Interviewer: What surface of the target does this binder cover?

Designer: It covers a stretch of beta strands on a cellulose synthase protein from Burkholderiaceae, possibly a single domain of it. The strands present several valines, a leucine and a histidine to the first two helices of an 80-residue minibinder.

Interviewer: The target sequence is: MAKQKLTILAIASTSGISKKSGLPFEIRTAHCVLTQHSEAGGEQVVVGTINLPREFKDIQPGDYLAEFSFGMGYGQDQGRLVPQIVSLSAFGAAKPQPKAA

The starting binder is: SAEEQTERAVMRAQKIIAEARTYLAYLRRKKGSGEYARVLAAVKRNAAVDMRRMRALHRRHPNAIAPPLREYERLVRQLN

The predicted pose of the binder on its target:
């Protein structure tokens, strides 16, 4: 699979108890800038959101090389194939988080 | 309830504002770079979608959403 540059700018978390299952849930949404290579050899930039799978729980904002597959969408995208992150490799050094003073 | 729906609408509006501030900060970091024009175009396209969402929230909750709509309009003007 071709890897694509994915810049994660911020991660928002929503959590609660599912009314359908009664189980706790957490949805982590990354606000991203994706750079794509066009067929004409140029680069295209897209901004948007993508949900972070649980295996990426320690991911911090930063620059990554990402691999995607397709999966079933949720909510408004139910019944549509949407990208899902399969891998994230840090692009350069990960930014440190400031500690509480 | 109507109060809960209003609170949810305000929370959605505030999330849209926070997202806009995040993208504006990124644009400032990219000023002068070779990718600035492409990033700006992508951010503008997202802002057009979010403006429609803000106006829809305002129609349903005019008093609660008027202040965040004004703030969002101010942020979007920074893109021009």

How firm is the evidence?

Designer: All structures and outcomes here are computed, so they are plausible predictions that no measurement has confirmed. Each variant is compared with the current lead, the best design up to that point.

Interviewer: What does the binder substitution R45V do?

Designer: It is predicted to be neutral. Arg45, on helix 2, only grazes target Val45, and valine makes no lasting contact, so there seems little to lose. Binder Tyr23 picks up target His31, but the starting design remains the lead.

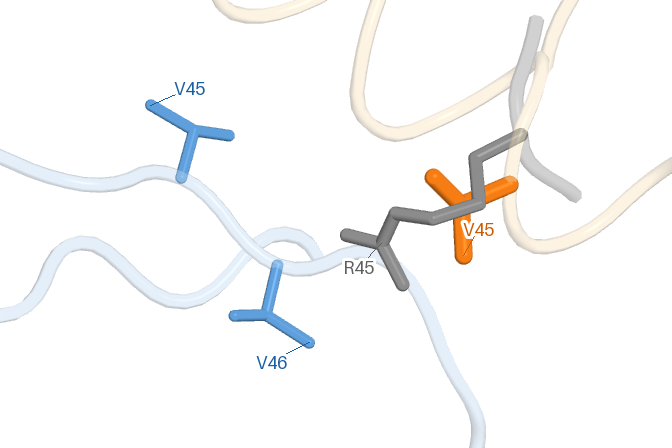
R45V near target Val45 and Val46, with the old side chain in gray, the new one in orange and target residues in blue. Here and below, any dashes link polar atoms that lie close in one sampled model; the text follows the consensus of the predictions, so the two can differ.

Interviewer: What about E19L/N46Y?

Designer: Predicted affinity rises, and this becomes the current lead. On helix 1, Leu19 rests against target His31, as glutamate does. On helix 2, Tyr46 keeps asparagine's contact with target Val47 and extends to Gly48. Leucine may be easier to bury than a charged glutamate, but this pairing cannot show which substitution helps.

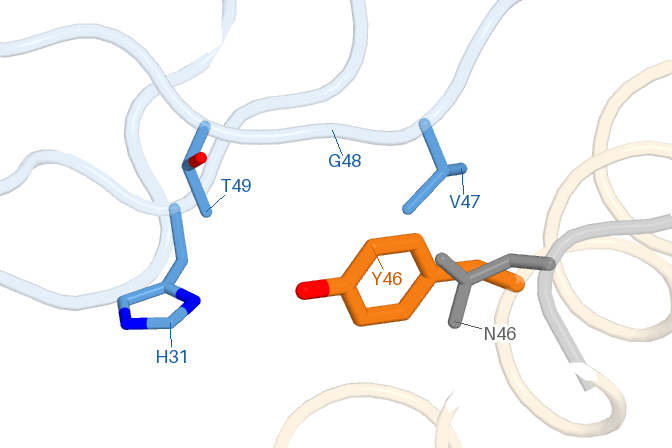
N46Y with target His31, Val47, Gly48 and Thr49.

Interviewer: How does E35W/A42L fare?

Designer: It is predicted to destabilize the complex severely, and the binder cannot be placed reliably. In the lead's helix 2, Glu35 forms a salt bridge with target Lys5, while Ala42 nestles against target Val45, Val46 and Val47. Leucine may be too large for that spot, though replacing Glu35 could also matter.

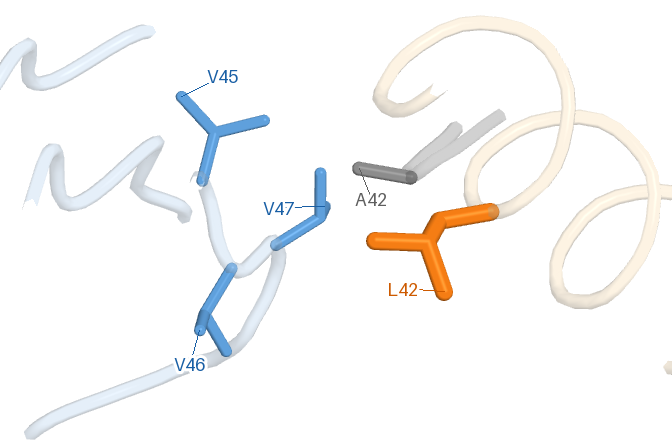
A42L with target Val45, Val46 and Val47.

Interviewer: And A18L/R38Y?

Designer: Computed binding goes down sharply, leaving no dependable bound arrangement. Ala18, on helix 1, has no regular target partner, whereas Arg38, on helix 2, lies against target Val45 and pairs with the negative Glu43. Tyrosine cannot supply that charge, but added bulk at either position might equally be responsible.

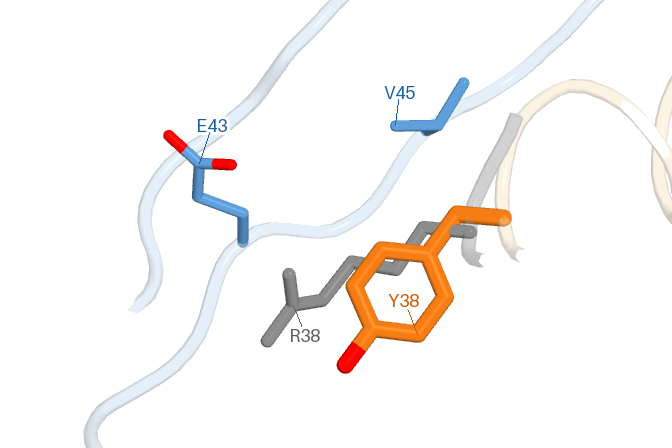
R38Y with target Glu43 and Val45.

Interviewer: What happens with Y23F?

Designer: Predicted affinity is much higher, so Phe23 joins Leu19 and Tyr46 in the current lead. This helix 1 ring still sits on target Leu9 and Val47 and now reaches Gly48. Along the helix, Lys15 settles against target Thr14, Leu19 meets target Thr49, and Thr22 hydrogen-bonds to target His31, although Glu35 loses its bridge to target Lys5. Only a hydroxyl is removed. It is probably costly to bury on this nonpolar patch, and its absence may let the helix seat more closely.

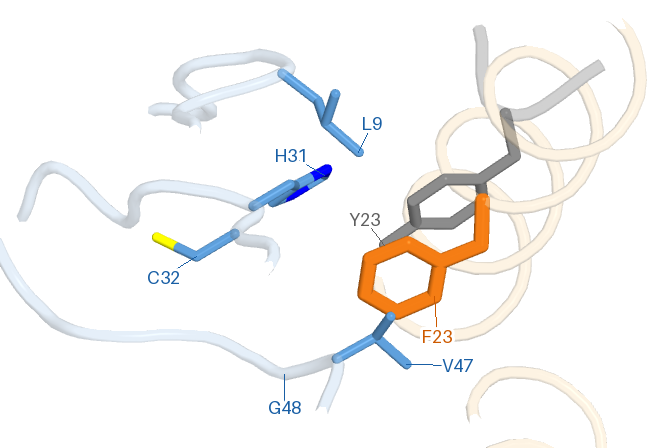
Y23F with target Leu9, His31, Cys32, Val47 and Gly48.

Interviewer: What comes of E4Y/F23Y?

Designer: The pair is predicted to be strongly deleterious. Glu4, early in helix 1, brushes target Lys19, while Tyr4 finds no stable partner. Tyr23 loses target Gly48, and binder Lys15 and Leu19 let go of target Thr14 and Thr49, respectively. Restoring the hydroxyl undoes the preceding change and could explain the drop alone, so the effect of Tyr4 is unresolved.

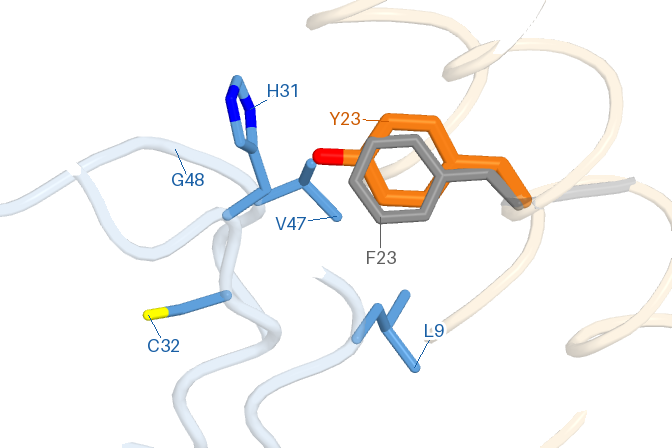
F23Y with target Leu9, His31, Val47 and Gly48, the old binder superimposed on the new placement.

Interviewer: Does R12T change anything?

Designer: Computed binding stays about level. Neither arginine nor threonine at this helix 1 position engages the target consistently, which probably explains the tolerance. The lead keeps Arg12.

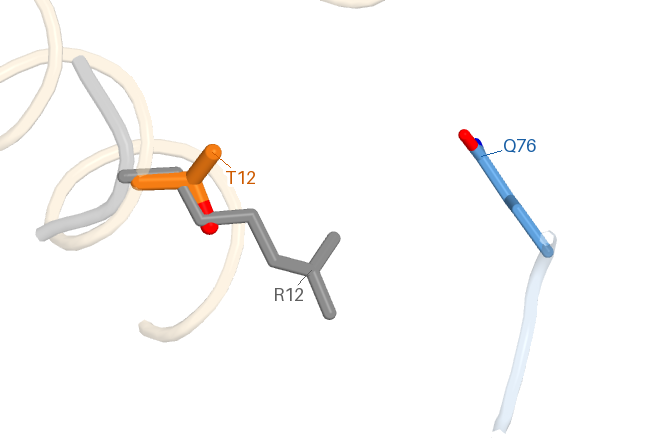
R12T with target Gln76.

Interviewer: How about F23I?

Designer: Predicted affinity falls steeply. Where phenylalanine spans target Leu9, Val47 and Gly48, isoleucine only skims Leu9, and binder Thr22 loses its hydrogen bond to target His31. Hydrophobicity alone is apparently insufficient. Taken with the tyrosine result, this suggests a need for the reach and flat face of a ring without a polar tip.

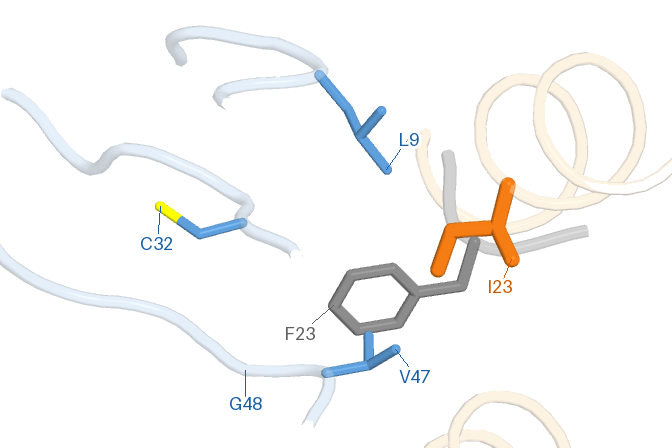
F23I with target Leu9, Cys32, Val47 and Gly48.

Interviewer: What is the result for V43L?

Designer: It is predicted to destabilize the complex greatly. Either side chain at this helix 2 position touches target Val47, but with leucine the binder shifts, separating its Lys15 from target Thr14 and its Leu19 from target Thr49. The longer side chain may act as a wedge, keeping its own contact while dislodging helix 1.

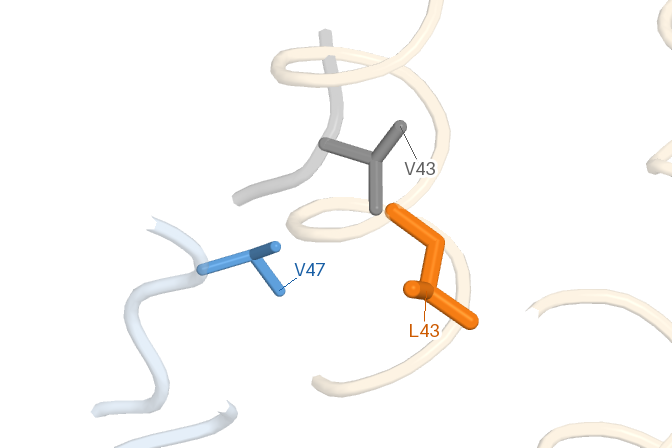
V43L with target Val47.

Interviewer: And T22Y?

Designer: Predicted affinity is far lower, and no trustworthy placement emerges. In the lead, Thr22 on helix 1 fits against target Leu9 and His31 and hydrogen-bonds to the histidine. Tyrosine also has a hydroxyl, but holds it much farther out, on a ring that probably has no room here.

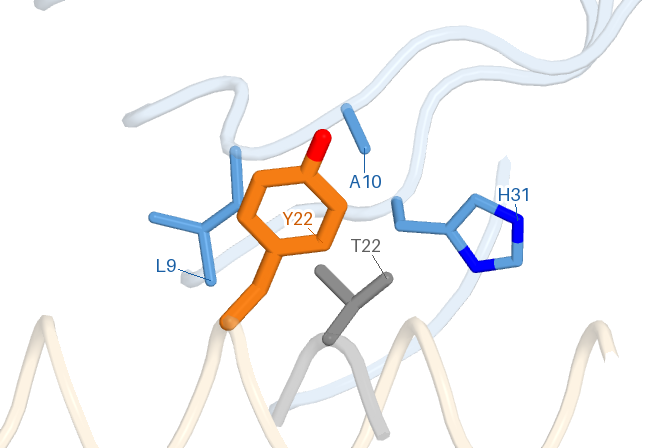
T22Y with target Leu9, Ala10 and His31.

Interviewer: What does K15R do?

Designer: Computed binding goes down. Lys15, on helix 1, lies against target Thr14 and hydrogen-bonds to it, whereas arginine makes only glancing contact. Both are positive, so the difference likely comes from geometry, with lysine's compact amine fitting better than arginine's broad, flat end.

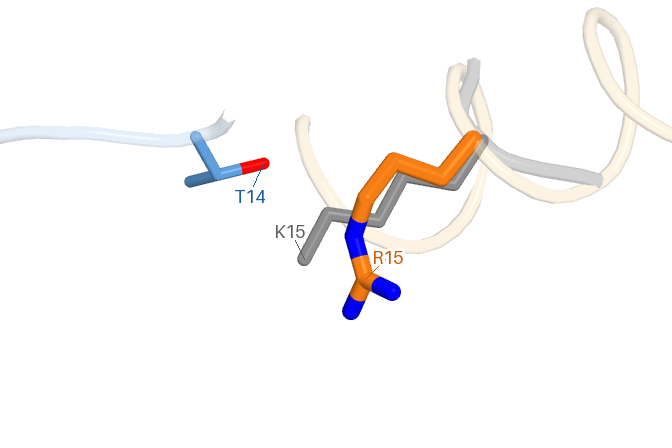
K15R with target Thr14.

Interviewer: How does Y46N compare?

Designer: It is predicted to stabilize the complex, giving a new lead that retains Leu19 and Phe23. The original asparagine returns to helix 2, keeping target Val47 and giving up Gly48, so the contacts do not explain the gain. The result hints that Leu19 drives the benefit of E19L/N46Y, although position 23 differs between the two comparisons.

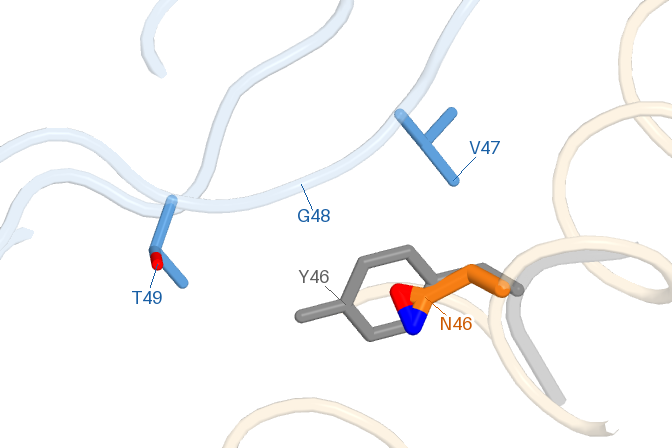
Y46N with target Val47, Gly48 and Thr49.

Interviewer: What about A20Q?

Designer: Predicted affinity is essentially unchanged, and Ala20 stays. Although it neighbors Leu19 on helix 1, neither residue tried here holds a target contact. Successive side chains in a helix point in different directions, which may leave glutamine room.

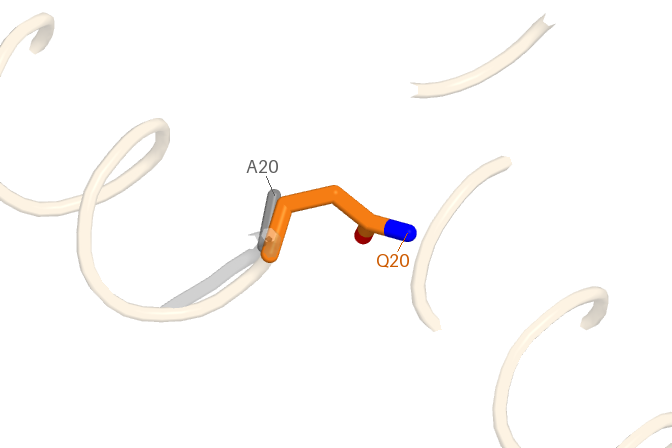
A20Q, with no target residue near enough to be drawn.

Interviewer: What happens with T22R?

Designer: It is predicted to be highly deleterious, with no credible bound position. Arginine puts a long, charged chain where threonine fits against target Leu9 and bonds to His31. Since tyrosine fares similarly, excess size or loss of that short-range hydrogen bond is a likely common cause.

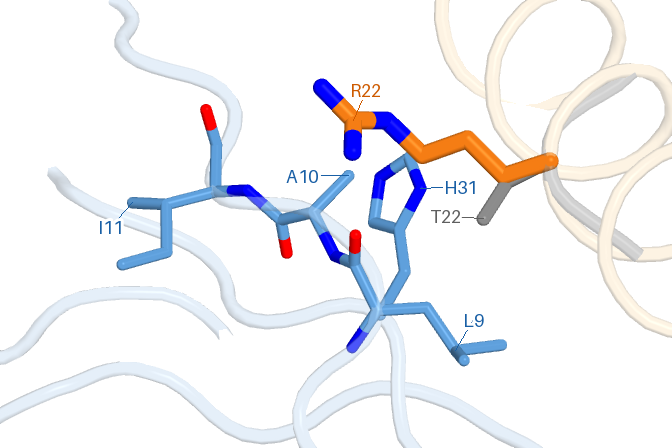
T22R with target Leu9, Ala10, Ile11 and His31, the variant superimposed on the earlier design's placement.

Interviewer: And N63R?

Designer: This substitution is predicted to be neutral and is not carried forward. Position 63 is on helix 3, and neither side chain has a lasting target contact, so the added charge presumably has nothing there to act on.

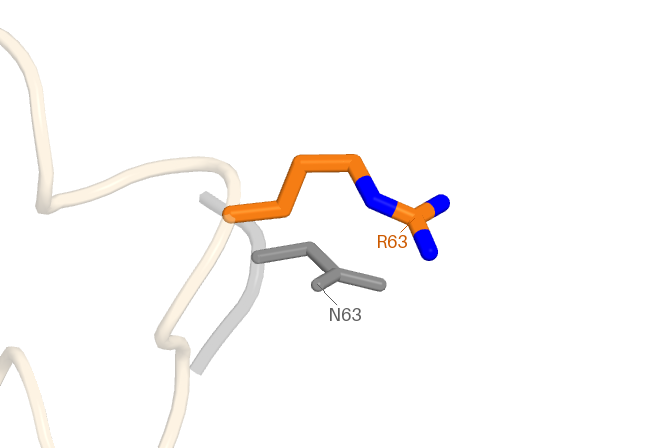
N63R, with no target residue within drawing range.

Interviewer: How does L19P/L69F fare?

Designer: Computed binding holds roughly steady, and the lead stands. Pro19 touches target His31 and Thr49 just as leucine does, while position 69 on helix 3 stays out of the interface. Binder Phe23 gains target His31, and binder Ala42 loses target Val47. Proline's nonpolar ring may stand in for leucine, but proline usually strains a helix, so this tolerance deserves caution.

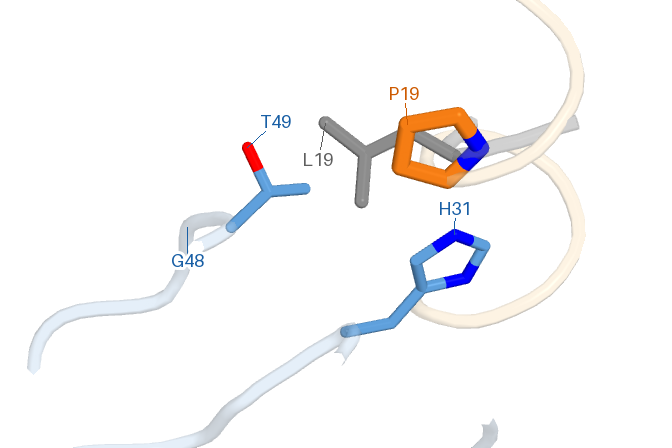
L19P with target His31, Gly48 and Thr49.

Interviewer: What is the effect of R38L?

Designer: Predicted affinity is about the same, so Arg38 remains. Arginine lies against target Glu43 and Val45 and hydrogen-bonds to the Glu43 backbone, while leucine keeps only Val45. The charge therefore looks dispensable in this lead, which makes lost charge a less convincing explanation for the A18L/R38Y result.

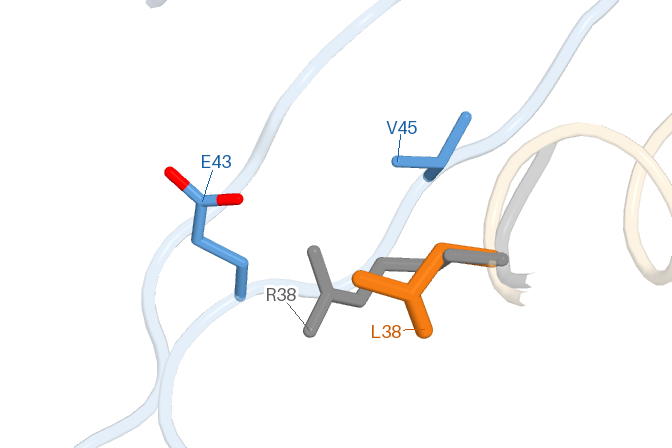
R38L with target Glu43 and Val45.

Interviewer: What about E4K/Y26R?

Designer: Computed binding goes down dramatically, and the binder's placement becomes uncertain. In the lead's helix 1, Glu4 forms a salt bridge with target Lys19, and Tyr26 covers target Leu9 and Val33. Lys4 would face a like charge, and Arg26 would bring charge onto a nonpolar patch. Either could hurt, and their effects cannot be separated.

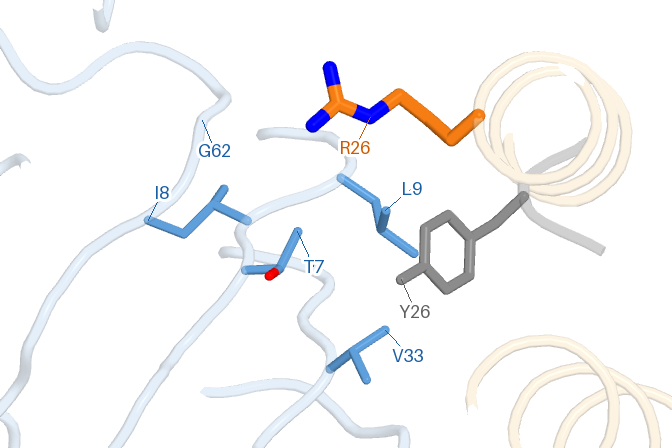
Y26R with target Thr7, Ile8, Leu9, Val33 and Gly62.

Interviewer: Which design ranks highest overall?

Designer: The lead that emerges from Y46N, which differs from the start only by E19L/Y23F. Its predicted affinity is far higher than the starting binder's, and its interface is modelled with confidence.

Its sequence is: SAEEQTERAVMRAQKIIALARTFLAYLRRKKGSGEYARVLAAVKRNAAVDMRRMRALHRRHPNAIAPPLREYERLVRQLN

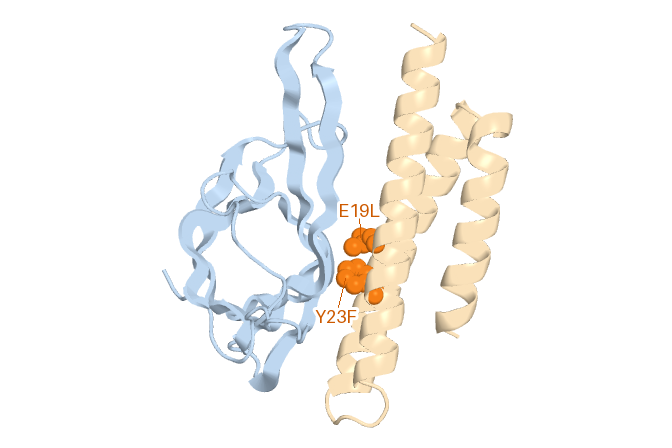
The whole final complex, with the target in pale blue, the binder in pale orange and side chains that differ from the start as orange spheres.

Interviewer: So what does this target want from a binder?

Designer: The predictions favor two helices fitted closely onto the strands. On helix 1, the clearest preference is phenylalanine at 23, over target Leu9, Val47 and Gly48. Beside it, they favor a small hydrogen-bonding threonine at 22 for target His31, lysine at 15 for target Thr14, and probably a nonpolar residue at 19. Binder Tyr26 covers target Leu9 and Val33, and binder Glu4 pairs with target Lys19, though neither is tested alone.

On helix 2, compact side chains appear to suit the target's valines: valine at binder position 43 and, less certainly, alanine at 42. Asparagine is preferred to tyrosine at 46. Binder positions 12, 20, 38, 45 and 63 accept the single substitutions tried without a predicted gain.

The predictions argue against large residues at binder position 22, a hydroxyl or a shorter branched chain at 23, arginine at 15 and leucine at 43. Even on this largely nonpolar surface, they favor matching shape over adding hydrophobic bulk.